# Editing a nanobody against a cyanobacterial winged-helix domain

A binder for a largely helical surface has to fit greasy side chains against the helices while accommodating the charged and polar groups among them. Here that surface belongs to a winged helix-turn-helix DNA-binding domain-containing protein from Cyanobacteriota, and the binder is a nanobody. All structures and changes in binding come from a model's predictions, and none is an experimental observation.

Target sequence: MHPQPTNDTAPQGDAEERDQRSWKRAERAVCSLPYRRTFYGLVSDQAISSAGFCQRTDLDRLFRGRVAAPDSVENDWIWLIRLGVLRREVDGQGLTERVRLTPMGRQLLATWPAEIPTATPLQRLQHWVSRYRPRR

Starting nanobody: QVQLQESGGGLVQAGGSLRLSCAASGSVSSLNPTTWYRQAPGKQREWVATMITRIGTKYASSVEGRFTLSRDNAKNTVYLQMNSLKPEDTAVYYCNLGDIANQYWGQGTQVTVSS

Structure prediction before any mutation:
């Protein structure tokens, strides 16, 4: 008798619906945050830390915000990790402070051949609510 | 290795239909998303449609309602059904498979829509 997985009893259609919701949250976040397409290209090729990012001399090519404050950048990246867009790089000693683009992030960015679209006001609101709404 | 071959292009009258095929040698499911682009002479390459398995399909506004993207995993083939064709749909159509780190392109297939 093969084991019955009780924690994954949802129908296949429900799994796809969860994937679609997660995708929409990630899409809204990427479009709402101040990171340029070139930033996502960079972290696809190499891992960087938020502190290292903020010290770069080519920051204008990667970030369109006025100020790249390290704590604000780190908070953005933690949210992108929760959404599955970024992940921490792992070395032989465990998780590092550096981030890489996930397979899901690479797929999402591939849906826009040029620039990341500017988030609509509704998308910005939905992103803000999703990110900052209290959870239990 | 992954090789892509587009086919199904040709000359068609306005209002007609064509079905483009993009056949891949290899596992198409590991190279998500699937995207069609087109390029008219003297113009920049234009995004047409993207399919992401389990997520859905998105279309450029200029083709939505007229074009349908589909996939046959058993044949490793992606299809672009083009209905109600217009002269402005004239272009070389390119199939692209993969994410931003690993992309594979076909050689293109010409679609010409005469008025």
């Amino acid at each position: 008798m093969h084991p019955q997985p009780t924690n994954d009893t949802a129908p296949q259609g429900d799994a796809e619906e969860r994937d679609q919701r997660s995708w929409k949250r990630a899409e809204r976040a990427v479009c709402s945050l101040p990171y340029r397409r070139t930033f996502y290209g960079l972290v696809s090729d190499q891992a960087i830390s938020s502190a290292g990012f903020c010290q770069r001399t080519d920051l204008d090519r990667l970030f369109r915000g006025r100020v790249a404050a390290p704590d604000s950048v780190e908070n953005d990246w933690i949210w992108l990790i929760r959404l599955g867009v970024l992940r921490r790089e792992v070395d032989g000693q465990g998780l590092t402070e550096r981030v890489r683009l996930t397979p899901m992030g690479r797929q999402l960015l591939a849906t826009w051949p040029a620039e990341i679209p500017t988030a609509t006001p509704l998308q910005r609101l939905q992103h803000w609510v999703s990110r900052y709404r209290p959870r239990r | 290795q992954v090789q892509l071959q587009e086919s199904g292009g040709g000359l068609v009258q306005a209002g007609g239909s064509l079905r483009l095929s993009c056949a891949a040698s290899g596992s198409v499911s590991s190279l998500n998303p699937t995207t069609w682009y087109r390029q008219a002479p003297g113009k920049q390459r234009e995004w047409v449609a993207t399919m992401i398995t389990r997520i859905g399909t998105k279309y450029a506004s200029s083709v939505e309602g007229r074009f349908t993207l589909s996939r046959d995993n058993a044949k490793n083939t992606v299809y672009l059904q083009m209905n109600s064709l217009k002269p402005e749909d004239t272009a070389v159509y390119y199939c692209n498979l993969g994410d931003i780190a690993n992309q594979y392109w076909g050689q293109g297939t010409q679609v010409t829509v005469s008025s």

Numbering is sequential along each chain, with no antibody scheme applied. Edits are always to the binder, and each round is compared with the parent, the best design so far.

At the start, binder CDR1 sets Pro33 against target Gln107 and Ala110, while framework Tyr37 rests on target Pro113. In CDR2, Ile52 lies against target Trp23 and Thr111, and Ile55 against target Asp19, Gln20 and Trp23. Binder Arg54, Lys58 and Asp99 form salt bridges with target Asp19, Glu27 and Arg106, respectively. In CDR3, Ile100 meets target Leu101, Arg106, Leu109 and Ala110.

## Round 1: p.Ile52Val, p.Arg54Lys, p.Lys58Glu and p.Asp99Glu

Relative to the parent, this set is predicted to be highly detrimental to binding. It shortens the side chain against target Trp23, reshapes the partners of target Asp19 and Arg106, and reverses the charge facing target Glu27. The model cannot place the variant with confidence, and no edit can be singled out.

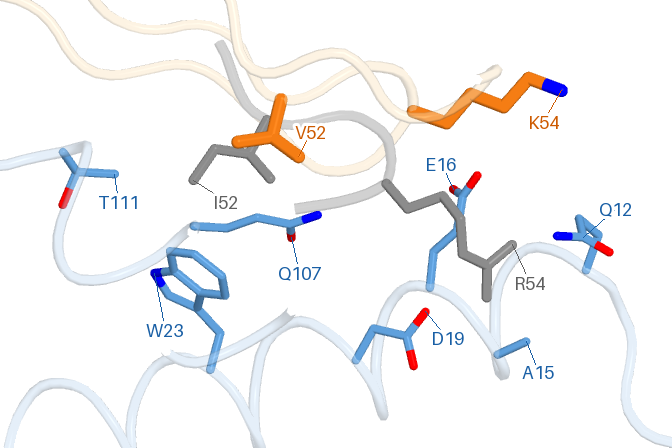
p.Ile52Val and p.Arg54Lys, laid onto the parent's pose near target Asp19, Trp23 and Thr111, with old side chains gray, new ones orange and target residues blue. Dashes in these pictures mark polar contacts in a single prediction; only those that persist from model to model count as bonds in the text.

## Round 2: p.Asp99Glu and p.Ile100Val

This variant engages the target far less strongly than the parent in the model, which finds no reliable pose. Glutamate keeps the charge that pairs with target Arg106 but extends it, while valine offers less surface to target Leu101 and Leu109. Both edits are conservative, suggesting that this part of CDR3 is sensitive to shape.

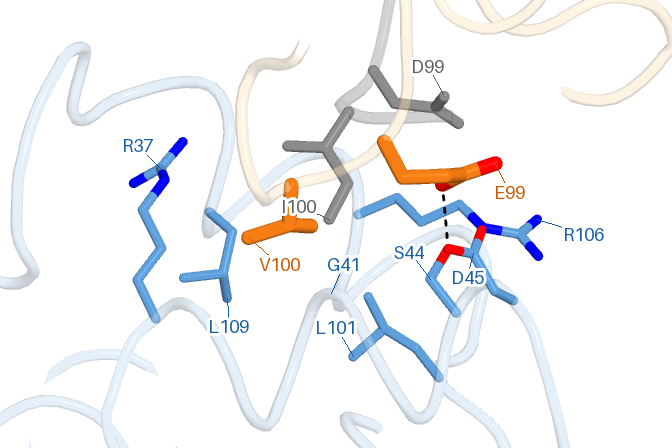
p.Asp99Glu and p.Ile100Val near target Leu101, Arg106 and Leu109.

## Round 3: p.Leu31Ser, p.Thr53Pro, p.Thr57Ser and p.Ala101Val

From what the model says, these edits likely enhance binding. Binder Ala101 only grazes target Ser44 and Arg106, whereas valine settles against Arg106, perhaps using the nonpolar stem of that side chain. Ser31 brushes target Gln107, where leucine has no lasting contact, and CDR2 positions 53 and 57 stay clear of the target. Binder Pro33 trades target Ala110 for Thr111. The credit cannot be divided, and all four edits enter the parent.

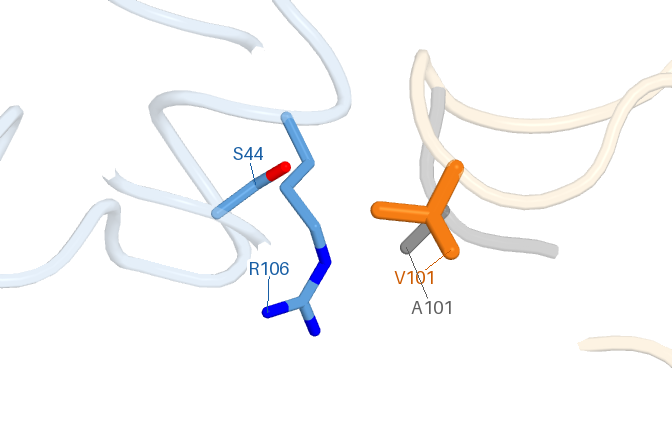
p.Ala101Val beside target Ser44 and Arg106.

## Round 4: p.Ser31Asn and p.Gly98Tyr

It would seem that this pair leaves predicted affinity much lower. Binder Ser31 and Gly98 only skim target Gln107 and Ala110, respectively, and the variant has no dependable pose. Tyrosine may be too bulky for a glycine's place in CDR3, though its effect is not separated from asparagine's.

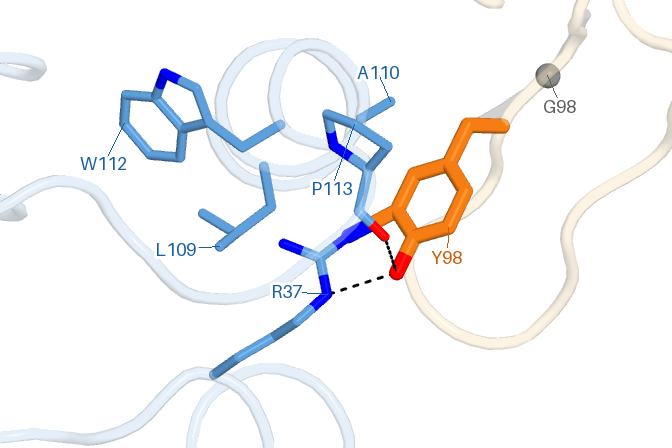
p.Gly98Tyr near target Leu109, Ala110 and Trp112.

## Round 5: p.Asn32Tyr

If p.Asn32Tyr is introduced, the predicted verdict for binding is impairment. Asparagine lightly touches target Gln107, but tyrosine finds no stable partner, and neighboring binder Pro33 loses target Thr111. The ring may disturb how CDR1 sits, so the parent keeps asparagine.

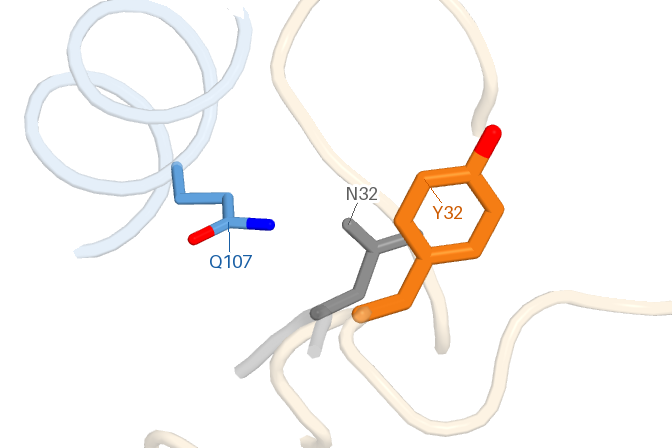
p.Asn32Tyr beside target Gln107.

## Round 6: p.Lys58Glu

The computed result for p.Lys58Glu against the parent is roughly equivalent binding. Lysine's salt bridge to target Glu27 gives way to one between glutamate and target Lys24, although the new carboxylate remains near the like charge of Glu27.

The pose shifts. Binder Arg54 loses its bridge to target Asp19, and Asp99 its packing against target Arg106. Target Gln107 loses binder Pro33 but gains Ile52 and a hydrogen bond from the Ser31 backbone, while Pro33 regains target Ala110. Gains and losses appear to cancel, and the parent keeps lysine.

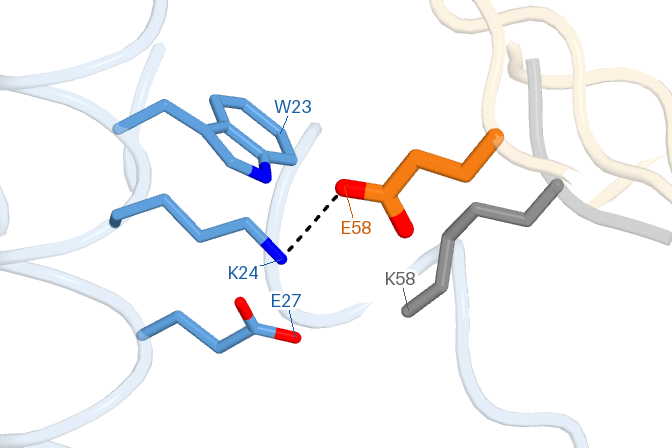
p.Lys58Glu near target Trp23, Lys24 and Glu27.

## Round 7: p.Pro33Asn and p.Arg54Gln

Compared with the parent, this pair is expected to be very damaging to binding. Asparagine replaces the rigid ring lying on target Gln107 and Thr111, and neutral glutamine cannot form a salt bridge with target Asp19. No trustworthy pose emerges, and either change could be responsible.

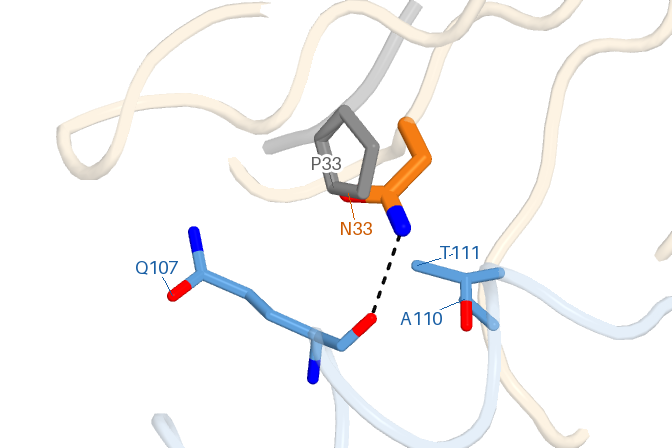
p.Pro33Asn near target Gln107, Ala110 and Thr111.

## Round 8: p.Ile52Phe

The p.Ile52Phe variant is predicted to engage the target much more weakly than the parent. Isoleucine fits against target Trp23 and Thr111, while phenylalanine leaves the docking uncertain. Both are hydrophobic, so the likely problem is the size and flatness of the ring.

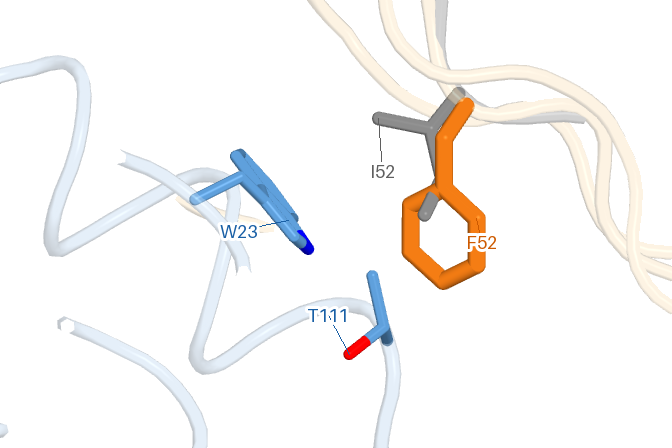
p.Ile52Phe, laid onto the parent's pose beside target Trp23 and Thr111.

## Round 9: p.Ile100Glu

According to the model, p.Ile100Glu likely diminishes binding sharply. In this parent, isoleucine lies against target Arg37, Arg106 and Leu109, with a backbone-to-backbone hydrogen bond to Arg106. Despite the nearby arginines, glutamate yields no credible pose. The site probably needs nonpolar bulk, since burying a carboxylate means stripping away its water.

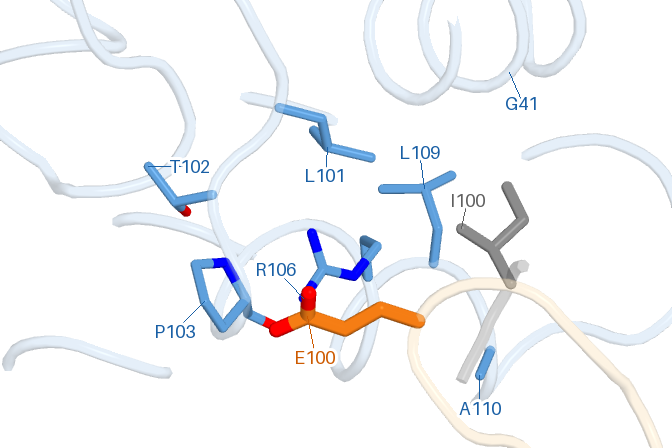
p.Ile100Glu, laid onto the parent's pose near target Leu101, Arg106 and Leu109.

## Round 10: p.Met51Phe and p.Asn102Glu

These edits appear to leave predicted affinity higher. Neither position 51 in CDR2 nor position 102 in CDR3 holds a steady target contact before or after, so their contacts do not explain the gain. The pose does shift, and both edits carry forward.

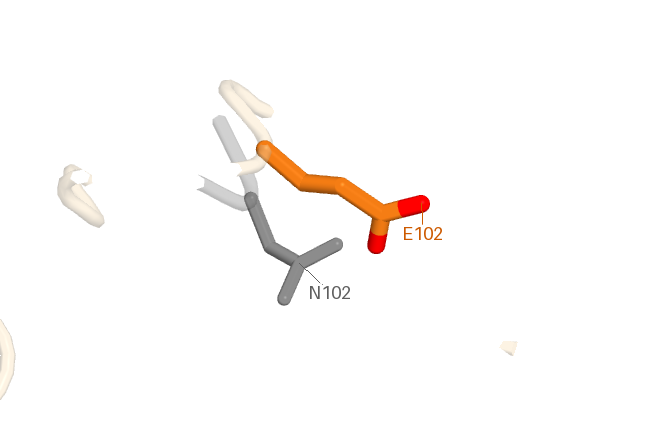
p.Asn102Glu, with the old binder laid onto the new pose and no target residue close enough to draw.

## Round 11: p.Ile52His, p.Pro53Tyr, p.Asn96Leu and p.Gln103Phe

With this set introduced, the model's verdict is severe impairment. In the new parent, binder Ile52 contacts target Trp23, Gln107 and Thr111, and the Pro53 backbone hydrogen-bonds to Gln107. Binder Gln103 rests on target Pro113, which Asn96 just reaches. The variant cannot be placed reliably. A ring at position 52 recalls round 8, but the other edits may contribute.

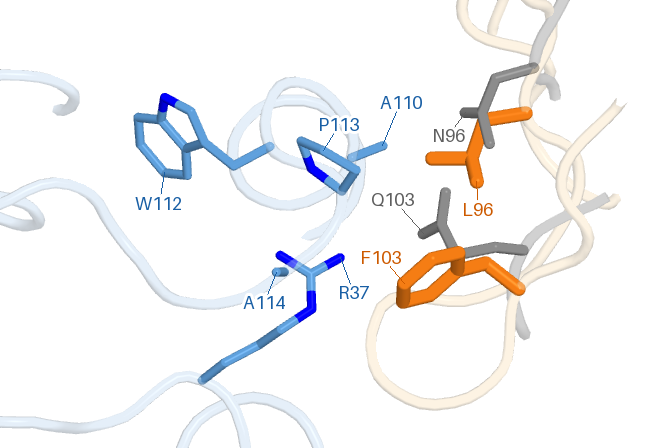
p.Asn96Leu and p.Gln103Phe near target Trp112 and Pro113.

## Round 12: p.Pro53Gln and p.Ile100Val

Set against the parent, this pair gives far weaker predicted binding. Gln53 loses proline's backbone hydrogen bond to target Gln107. Val100 holds target Arg106 and Leu109, with a backbone bond to Arg106, but gives up isoleucine's contacts with target Arg37, Tyr40 and Gly41. Binder Asp99 also loses its salt bridge to target Arg106. Valine may underfill the site, although neither this round nor round 2 tests it alone.

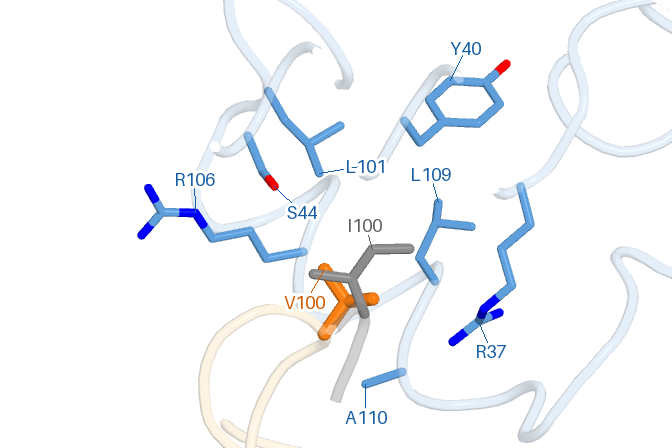
p.Ile100Val near target Arg37, Tyr40, Arg106 and Leu109.

## Round 13: p.Ile52Gln and p.Tyr59Arg

Relative to the parent, these edits are likely to be strongly detrimental in the model, which offers no convincing pose. Glutamine brings a polar amide to the position against target Trp23, whereas binder Tyr59 has no persistent contact to lose. That makes position 52 the more plausible cause, without proving it.

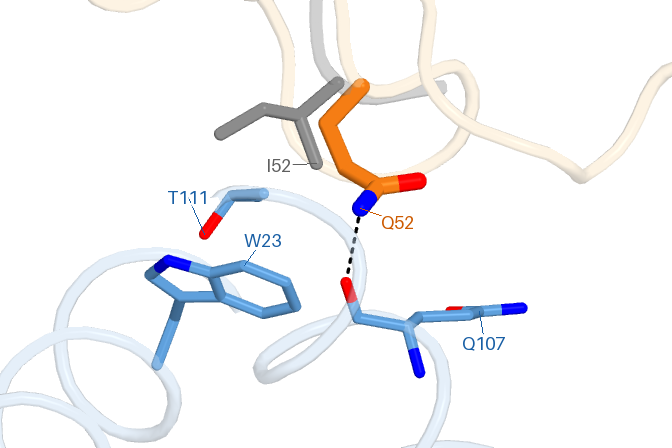
p.Ile52Gln near target Trp23, Gln107 and Thr111.

## Round 14: p.Ile100Leu

The p.Ile100Leu variant engages the target more strongly than the parent in the model. As the pose shifts, leucine keeps target Tyr40, Arg106 and Leu109, gives up Arg37 and Gly41, and forms a backbone-to-backbone hydrogen bond with Arg106. Leucine has the same nonpolar bulk as isoleucine but branches farther from the backbone, which may suit the site better. This variant becomes the parent.

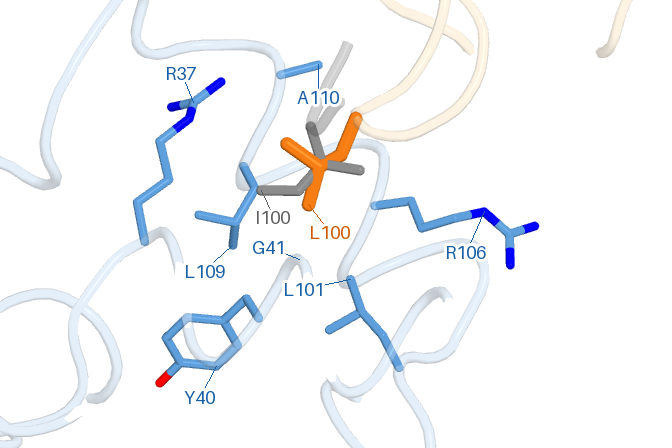
p.Ile100Leu near target Tyr40, Arg106 and Leu109.

## Round 15: p.Ser31Gln, p.Ile55Phe, p.Gly98Glu and p.Leu100Ile

The model indicates that this set likely reduces binding greatly, and no firm pose results. Larger side chains replace binder Ser31 and Gly98, at the edges of target Gln107 and Ala110. A ring replaces the isoleucine fitted against target Asp19, Gln20 and Trp23. Restoring Ile100 undoes the gain of round 14, but crowding elsewhere may add to the loss.

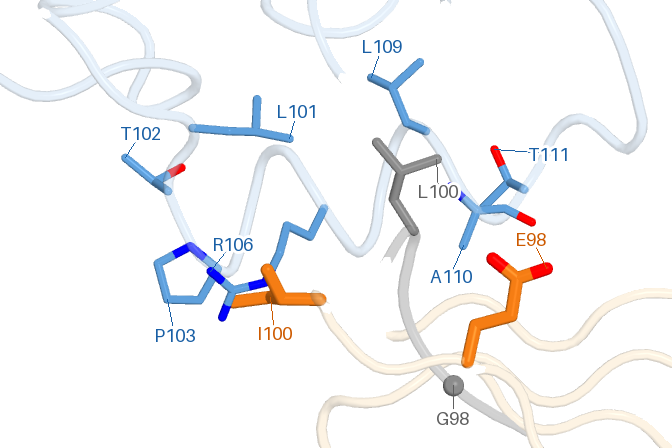
p.Gly98Glu and p.Leu100Ile, laid onto the parent's pose near target Arg106, Leu109 and Ala110.

## Round 16: p.Gly56Ser and p.Tyr59Phe

It would seem that this pair leaves predicted affinity about where it was. Neither CDR2 position makes a lasting target contact in either design. The backbone of binder Arg54 gains a hydrogen bond to target Gln20 without evident benefit, and the parent stands.

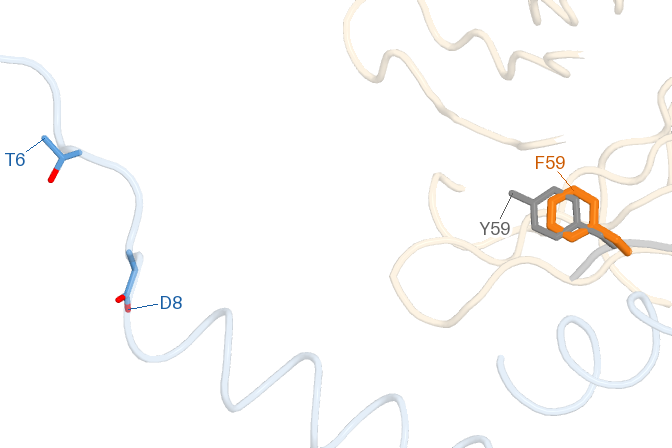
p.Tyr59Phe with target Thr6 and Asp8.

## The resulting design

The best design is that of round 14, carrying p.Leu31Ser, p.Met51Phe, p.Thr53Pro, p.Thr57Ser, p.Ile100Leu, p.Ala101Val and p.Asn102Glu. Its interface is modelled with confidence, and it is predicted to bind far better than the starting nanobody.

Final nanobody: QVQLQESGGGLVQAGGSLRLSCAASGSVSSSNPTTWYRQAPGKQREWVATFIPRIGSKYASSVEGRFTLSRDNAKNTVYLQMNSLKPEDTAVYYCNLGDLVEQYWGQGTQVTVSS

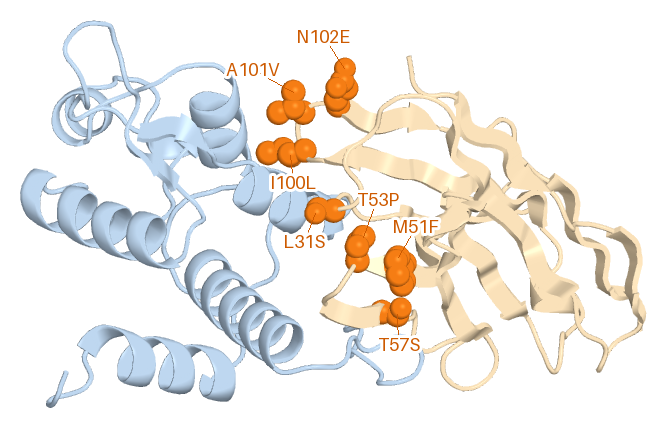
The final complex, with the target pale blue, the binder pale orange and side chains that differ from the start as orange spheres.

## What this target wants from a binder

The predictions favor branched aliphatic side chains at two patches. Binder Ile52 and Ile55 cover target Trp23, with the Ile55 backbone hydrogen-bonded to target Gln20. Binder Leu100 fits against target Tyr40, Arg106 and Leu109, and outperforms isoleucine there. Binder Pro33 rests on target Gln107 and Thr111, and Val101 on target Arg106, though neither is tested alone.

Around these patches, the favored design pairs binder Asp99 with target Arg106, Arg54 with target Asp19, and Lys58 with target Glu27. Position 58 also tolerates glutamate, apparently because target Lys24 offers another partner.

The clearest things to avoid are phenylalanine at binder position 52, glutamate at 100 and tyrosine at 32. Evidence from combined edits also cautions against smaller or polar residues at 52, valine at 100, replacing Pro53, and enlarging Ser31 or Gly98.